Researcher: What is the target, and where does the binder sit on it?

Modeller: It is a bacterial TfuA-like core domain-containing protein. The site is a patch of helices and adjoining loops, mixing nonpolar and charged side chains. Every structure and binding outcome here comes from computational prediction, not measurement.

Researcher: The target sequence is: MNAAAARVVFLGPSLDANEAATRLEARYLPPIRRGDLPQVIAEGTRSIGIIDGEFGQSLAVSVMEICAGLRQGIRIWGAASMGALRAAECQSVGMVGVGWIFQQYAGGHLRNDDEVALLFSSHDLRAITIPLVNIRWALQLAIEEGVLSKSSAAALIPLARSVRFKARRHEVLLEAASGSAWYSGMRTLVEFMRQNPLRTDRKRLDALLLLDAVHESAPTDPIHASP

The starting design, an 81-residue minibinder, is: MPRFRFRRRFIRSQLREAAREVRDYRDNLSDADFDPPLGRFQLDGMLVFLQHARRYPGLSERNRRLVKRLMRSAREFLRRR

Predicted structure:
Amino acid sequence: MNAAAARVVFLGPSLDANEAATRLEARYLPPIRRGDLPQVIAEGTRSIGIIDGEFGQSLAVSVMEICAGLRQGIRIWGAASMGALRAAECQSVGMVGVGWIFQQYAGGHLRNDDEVALLFSSHDLRAITIPLVNIRWALQLAIEEGVLSKSSAAALIPLARSVRFKARRHEVLLEAASGSAWYSGMRTLVEFMRQNPLRTDRKRLDALLLLDAVHESAPTDPIHASP
Amino acid sequence: MPRFRFRRRFIRSQLREAAREVRDYRDNLSDADFDPPLGRFQLDGMLVFLQHARRYPGLSERNRRLVKRLMRSAREFLRRR
């Protein structure tokens, strides 16, 4: 059995599935739901990448399901979205977290799933709104490039959070800042994201890192002699 | 400190979920139409989680007793399957 036949990656709006397939040969499935893990494992899966997942208490993949998979020797990576949060929760029992968003959860800088929440089209699976983690990442880049000061960037985070994830679009962010001392900073942030759409899409960047990590873990030829 | 508060809140939430699932399973054992969510896969995962939670130093005495009770129940259910 080749390693590609035993790989599953759960993916939705974080990364285009056609682009993902060029990075890693795997079976790409929609965002993970409670109950998916035992099914794909029973079908012969040995490596699982969790990027996107359904939210909600009855729909979200459970920690117990992940623990069960890990106990059976299944390798499980998490990044970007639901996978990053679950990896931060399950890293001590062997789940492998990948990327900046995972590091923010694991380090205690993020707590809630609303950080990665976004609205996406069921028609084409494209993201409609901006997750808060992408804004946090864009602000970090803007600071590093001297486009925004640290104090200006820090003031924009509560404002961006005040816009609900289902409504968090560039135009709505600007409206929320309208008439405040922070409007100029918000305009600068929105323009920075518009000019740098790929560099500021942290969920996409972390999804790509997960695919690279799974690819790099593929078995090599057997070694018959000592190293 | 943030990692301790995240881990504590997480462990408490998962213990409550596990307790509810065990209670629902036990309360419906005689119902021929009951399709328990706690198959072998989920019970094995519950034991892994509970073993991890037991080693958490911030666990209250009440929750330590709960972990022990839930582990006993999960092992009992596994023997029946």

Briefly, for the first trial: binder mutations Q14Y and F41M, and predicted binding?

Modeller: They impair it severely. At the start, Q14 in the binder's helix 1 rests on target V63, while F41 in helix 2 lies against target L37, P38, I41, E65 and A68. The variant has no reliable pose. Flexible methionine may fill that surface less well than a ring, but Q14Y could also be responsible.

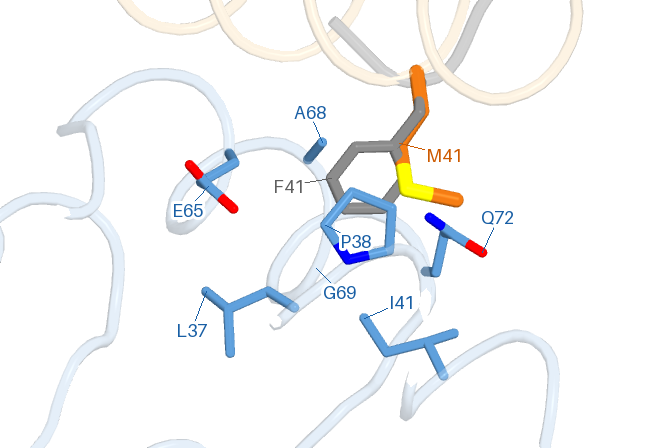
F41M near target L37, P38, I41, E65 and A68, with the old side chain gray, the new one orange and target residues blue. Here and below, any dashes link polar atoms that lie close in one sampled model; the text follows the consensus of the predictions, so the two can differ.

Researcher: True or false: relative to the baseline, still the starting design, R3Q, F6Y, F10Y and A18G would favor binding.

Modeller: False; they are predicted to disfavor it strongly. The binder shifts, and position 3 leaves target G107. Both phenylalanines originally touch target E89; now Y6 hydrogen-bonds to its backbone, while Y10 keeps only target V63. G18 still grazes target M64, though glycine may loosen helix 1.

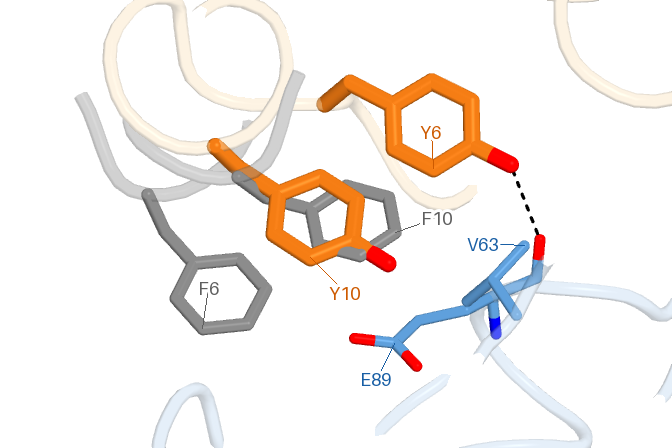
F6Y and F10Y near target V63 and E89, with the old binder laid onto the new pose.

Researcher: Do R7K, R9N, E17L and A18P leave affinity intact?

Modeller: No, predicted affinity drops sharply, and no dependable pose emerges. R9N removes a positive charge near target R111, and R7K alters a residue that only brushes target S92. However, leucine cannot keep E17's salt bridge to target R34, and proline tends to break helices. Either could explain the loss.

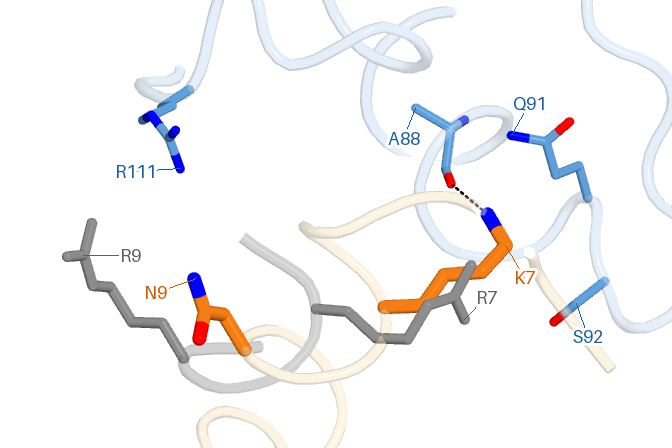
R7K and R9N near target A88, Q91, S92 and R111.

Researcher: How should the Q42I, M46W variant rank against the baseline?

Modeller: Far below it in predicted binding. In the baseline's helix 2, Q42 skims target P38, M64 and E65, and M46 leans on M64. The variant cannot be placed with confidence. Tryptophan may be too bulky here, though its effect cannot be separated from the isoleucine's.

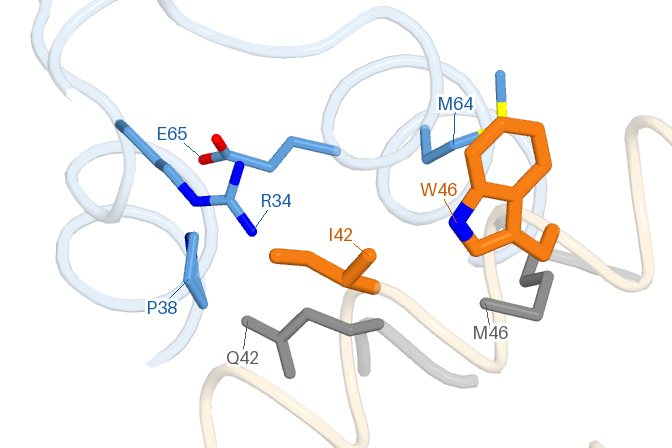
Q42I and M46W near target R34, P38, M64 and E65.

Researcher: How do F6M and F10Y affect the favorability of binding?

Modeller: It goes down in the prediction. The pose moves, both positions lose their packing against target E89, and M6 joins Y10 on target V63. Binder P2 also leaves target G108. The original rings may help set the angle of helix 1.

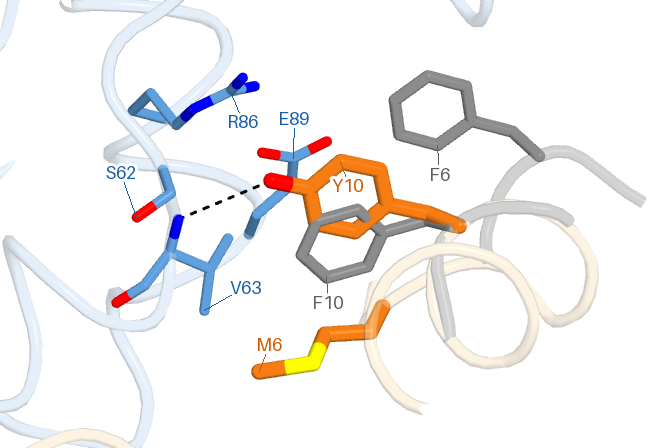
F6M and F10Y near target S62, V63, R86 and E89, with the old binder laid onto the new pose.

Researcher: Should the variant with F4P, L38Y, M46I and N63D bind worse than the baseline?

Modeller: No, it is expected to bind better, and it becomes the baseline. Where L38 has no lasting contact, Y38 in helix 2 covers target G35, P38 and E65. I46 retains target M64, and binder Q42 gains a hydrogen bond to target S62, although P2 and F6 lose their packing. Binder positions 4 and 63 hold no stable contact. The added ring is a plausible cause, but it is not tested alone.

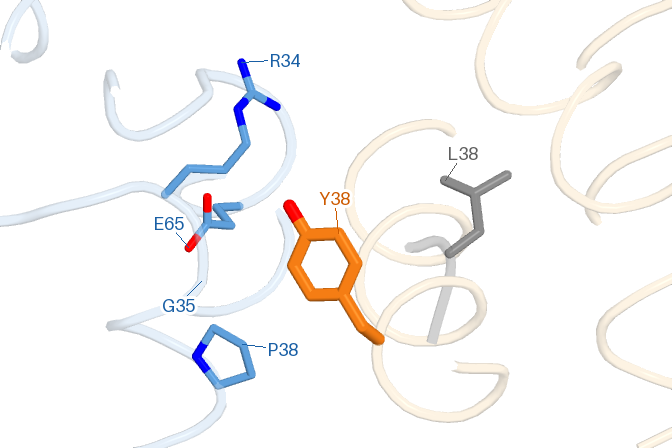
L38Y near target R34, G35, P38 and E65, with the old binder laid onto the new pose.

Researcher: Briefly: Q14L and Q42Y, and predicted binding?

Modeller: They impair it. L14 reaches target M64 as well as V63, but binder F10 comes off V63. Y42 packs against and hydrogen-bonds to target E65, replacing glutamine's bonds to target S62 and the E65 backbone. The new contacts may come at the cost of the surrounding fit.

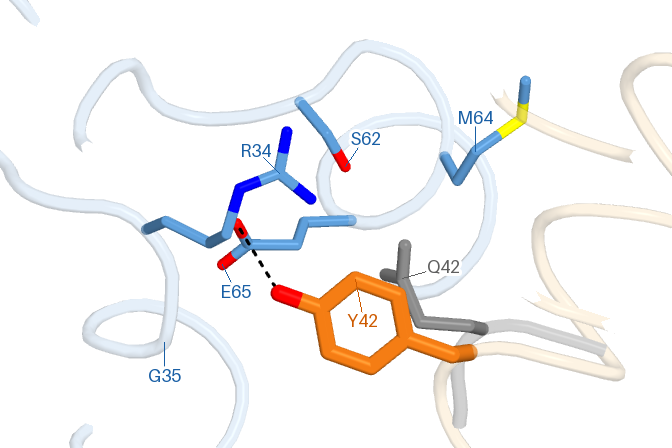
Q42Y near target R34, G35, S62, M64 and E65.

Researcher: True or false: D27R and Q42L would favor binding.

Modeller: True, as modelled, and both carry forward. L42 gives up glutamine's hydrogen bonds and only brushes target S62, M64 and E65, while binder Y38 gains a hydrogen bond to E65. Leucine may leave that carboxylate freer to meet the tyrosine. Position 27, in helix 1, has no persistent contact either way, though an indirect effect is possible.

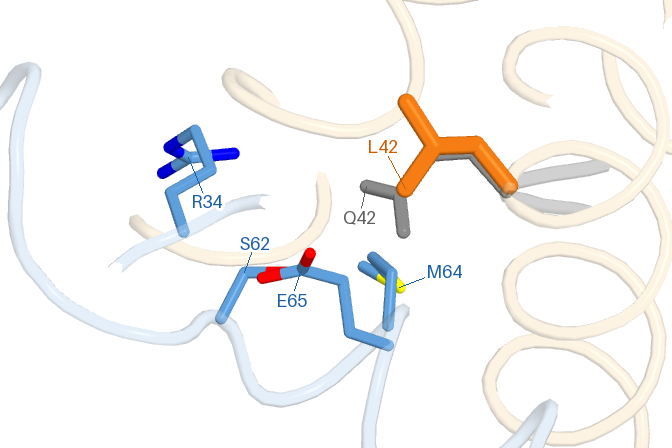
Q42L near target R34, S62, M64 and E65.

Researcher: Do F10Y and E21Q leave affinity intact?

Modeller: No, computed affinity drops. Y10 keeps target V63 and E89 and adds a hydrogen bond to the E89 backbone, so its contacts don't explain the decline. Q21 still skims target R34, now also M64, but lacks the negative charge that could attract the arginine. Still, every variant carrying F10Y so far fares worse.

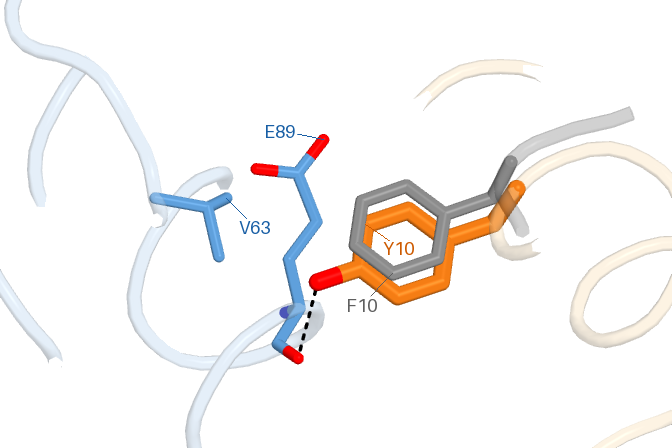
F10Y near target V63 and E89.

Researcher: How should the variant with R7Y, Q14M, A18L and I46L rank?

Modeller: Far below the baseline in predicted binding. Y7 grazes target S92 instead of Y105 and G108. M14 keeps target V63, L46 keeps target M64, and L18 now presses on M64 too. Meanwhile, binder E17 loses its salt bridge to target R34. Extra bulk in helix 1 may disturb that pairing.

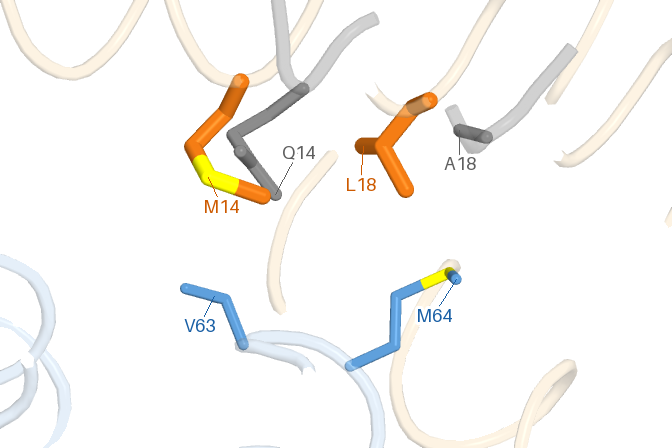
Q14M and A18L near target V63 and M64.

Researcher: How do R7Y, Y38H, G45Q and F49Q affect the favorability of binding?

Modeller: It falls steeply in the prediction, leaving no trustworthy pose. In the baseline, Y38 lies on target G35 and P38 and bonds to E65, F49 covers target M64, and G45 sits close to target M64, C67 and A68. Histidine has a shorter reach, and the glutamines may crowd position 45 and remove nonpolar cover at 49. No single mutation can be blamed.

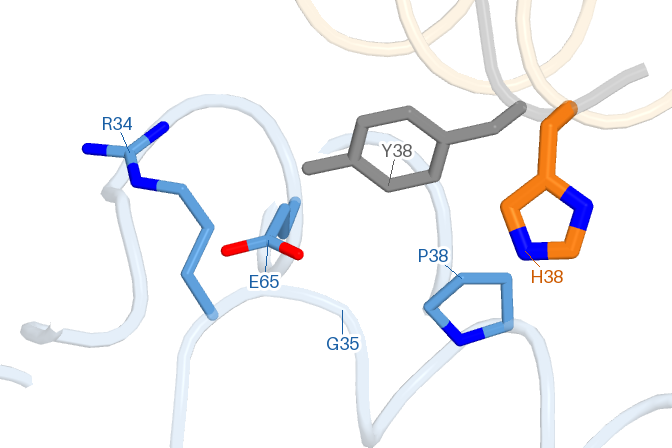
Y38H near target R34, G35, P38 and E65, with the variant laid onto the earlier design's pose.

Researcher: Should the I46T, F49G variant bind worse than the baseline?

Modeller: Yes, much worse by prediction. T46 still touches target M64, but G49 loses it and merely grazes target C67. Binder E17 and E21 settle against M64, while the E17 salt bridge to target R34 and the Y38 hydrogen bond to target E65 disappear. Glutamates are probably poor substitutes for a ring beside methionine.

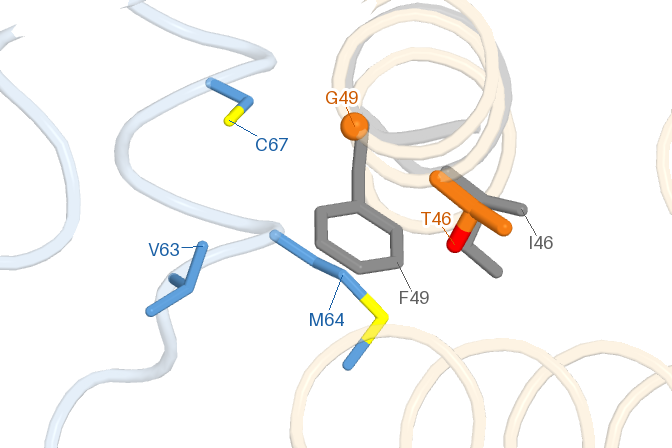
I46T and F49G near target V63, M64 and C67.

Researcher: Briefly: P36L and D44Y, and predicted binding?

Modeller: They improve it, and both join the baseline. In helix 2, D44 hardly reaches target R71, whereas Y44 packs against it. Aromatic rings can lie favorably along arginine, which may outweigh losing the opposite charge. Binder R7 also gains a hydrogen bond to target S92, while Y38 leaves target G35. L36 makes no regular contact, but replacing proline could steady the helix.

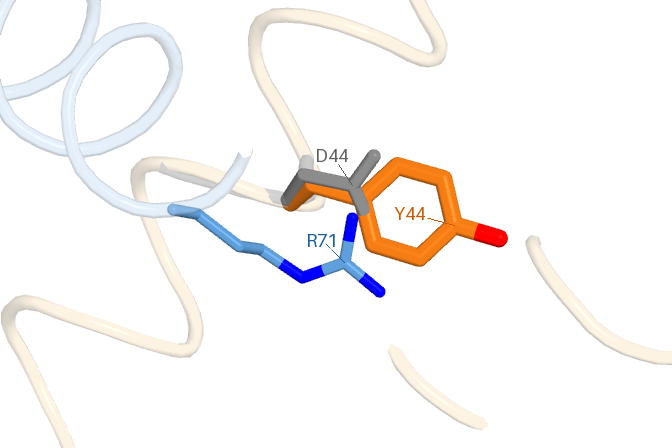
D44Y beside target R71.

Researcher: True or false: binder mutations M71K and R75E would favor binding.

Modeller: False; predicted binding is about the same, so the baseline stays. Both lie in helix 3 and hold no contact with the target before or after, which probably explains the tolerance.

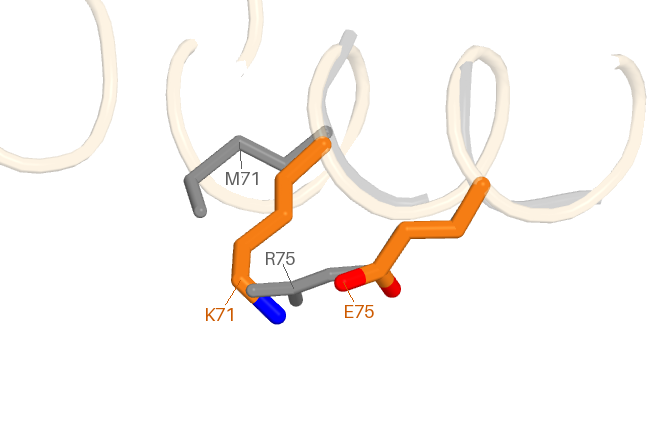
M71K and R75E, with no target residue close enough to be drawn.

Researcher: Do P2E and F6M leave affinity intact?

Modeller: Yes, expected affinity is essentially intact, and the baseline is kept. Position 2, in the opening loop, stays unengaged. M6 picks up target S92, where F6 has no stable partner, and binder P4 meets target Q91, but R7 loses its hydrogen bond to S92. These changes may roughly cancel.

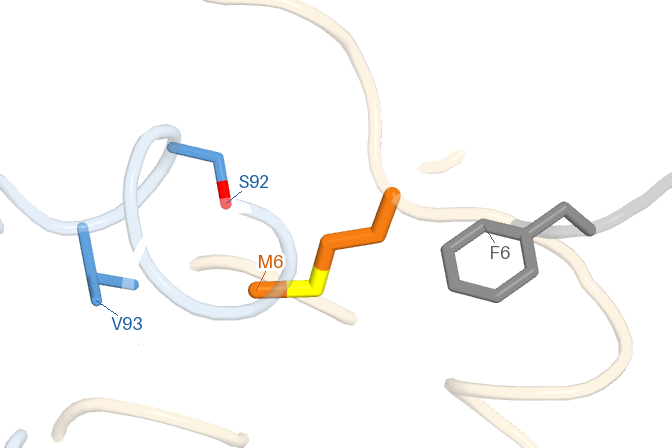
F6M near target S92 and V93, with the old binder laid onto the new pose.

Researcher: Which design is best overall?

Modeller: The one carrying F4P, D27R, P36L, L38Y, Q42L, D44Y, M46I and N63D. It is predicted to bind far better than the start, with a confidently modelled interface.

Its sequence is: MPRPRFRRRFIRSQLREAAREVRDYRRNLSDADFDLPYGRFLLYGILVFLQHARRYPGLSERDRRLVKRLMRSAREFLRRR

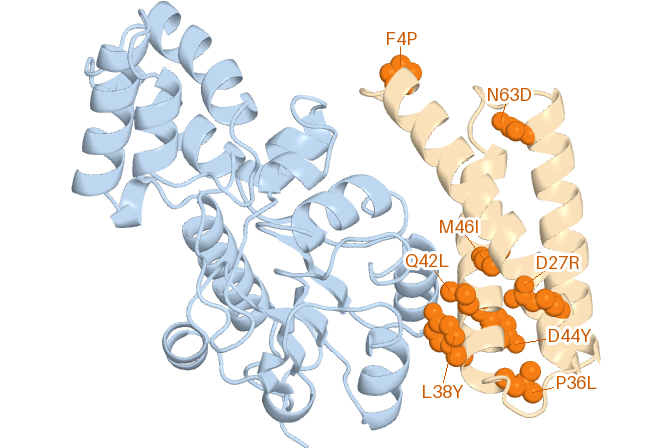
The final complex, with the target pale blue, the binder pale orange and side chains that differ from the start as orange spheres.

Researcher: What does this target want from a binder?

Modeller: The predictions favor an aromatic and nonpolar face on helix 2. Binder Y38 and F41 cover target P38 and E65, with the tyrosine hydrogen-bonding to E65 and the phenylalanine extending to I41 and A68. Binder I46 and F49 cover target M64, Y44 and V48 meet target R71, and H52 bonds to the backbone of target S92 while touching V93. Leucine is favored at binder position 42.

On helix 1, they favor F10 and Q14 against target V63, acidic E17 and E21 forming salt bridges with target R34, and R7 hydrogen-bonding to target S92.

They disfavor variants with tyrosine at binder position 10, proline or glycine at 18, bulk at 18 or 45, tryptophan at 46, or no ring at 41 or 49. These mutations all come in combinations, so each warning is an inference. Above all, avoid adding contacts that cost the pairing with target R34 or the nonpolar cover over target M64.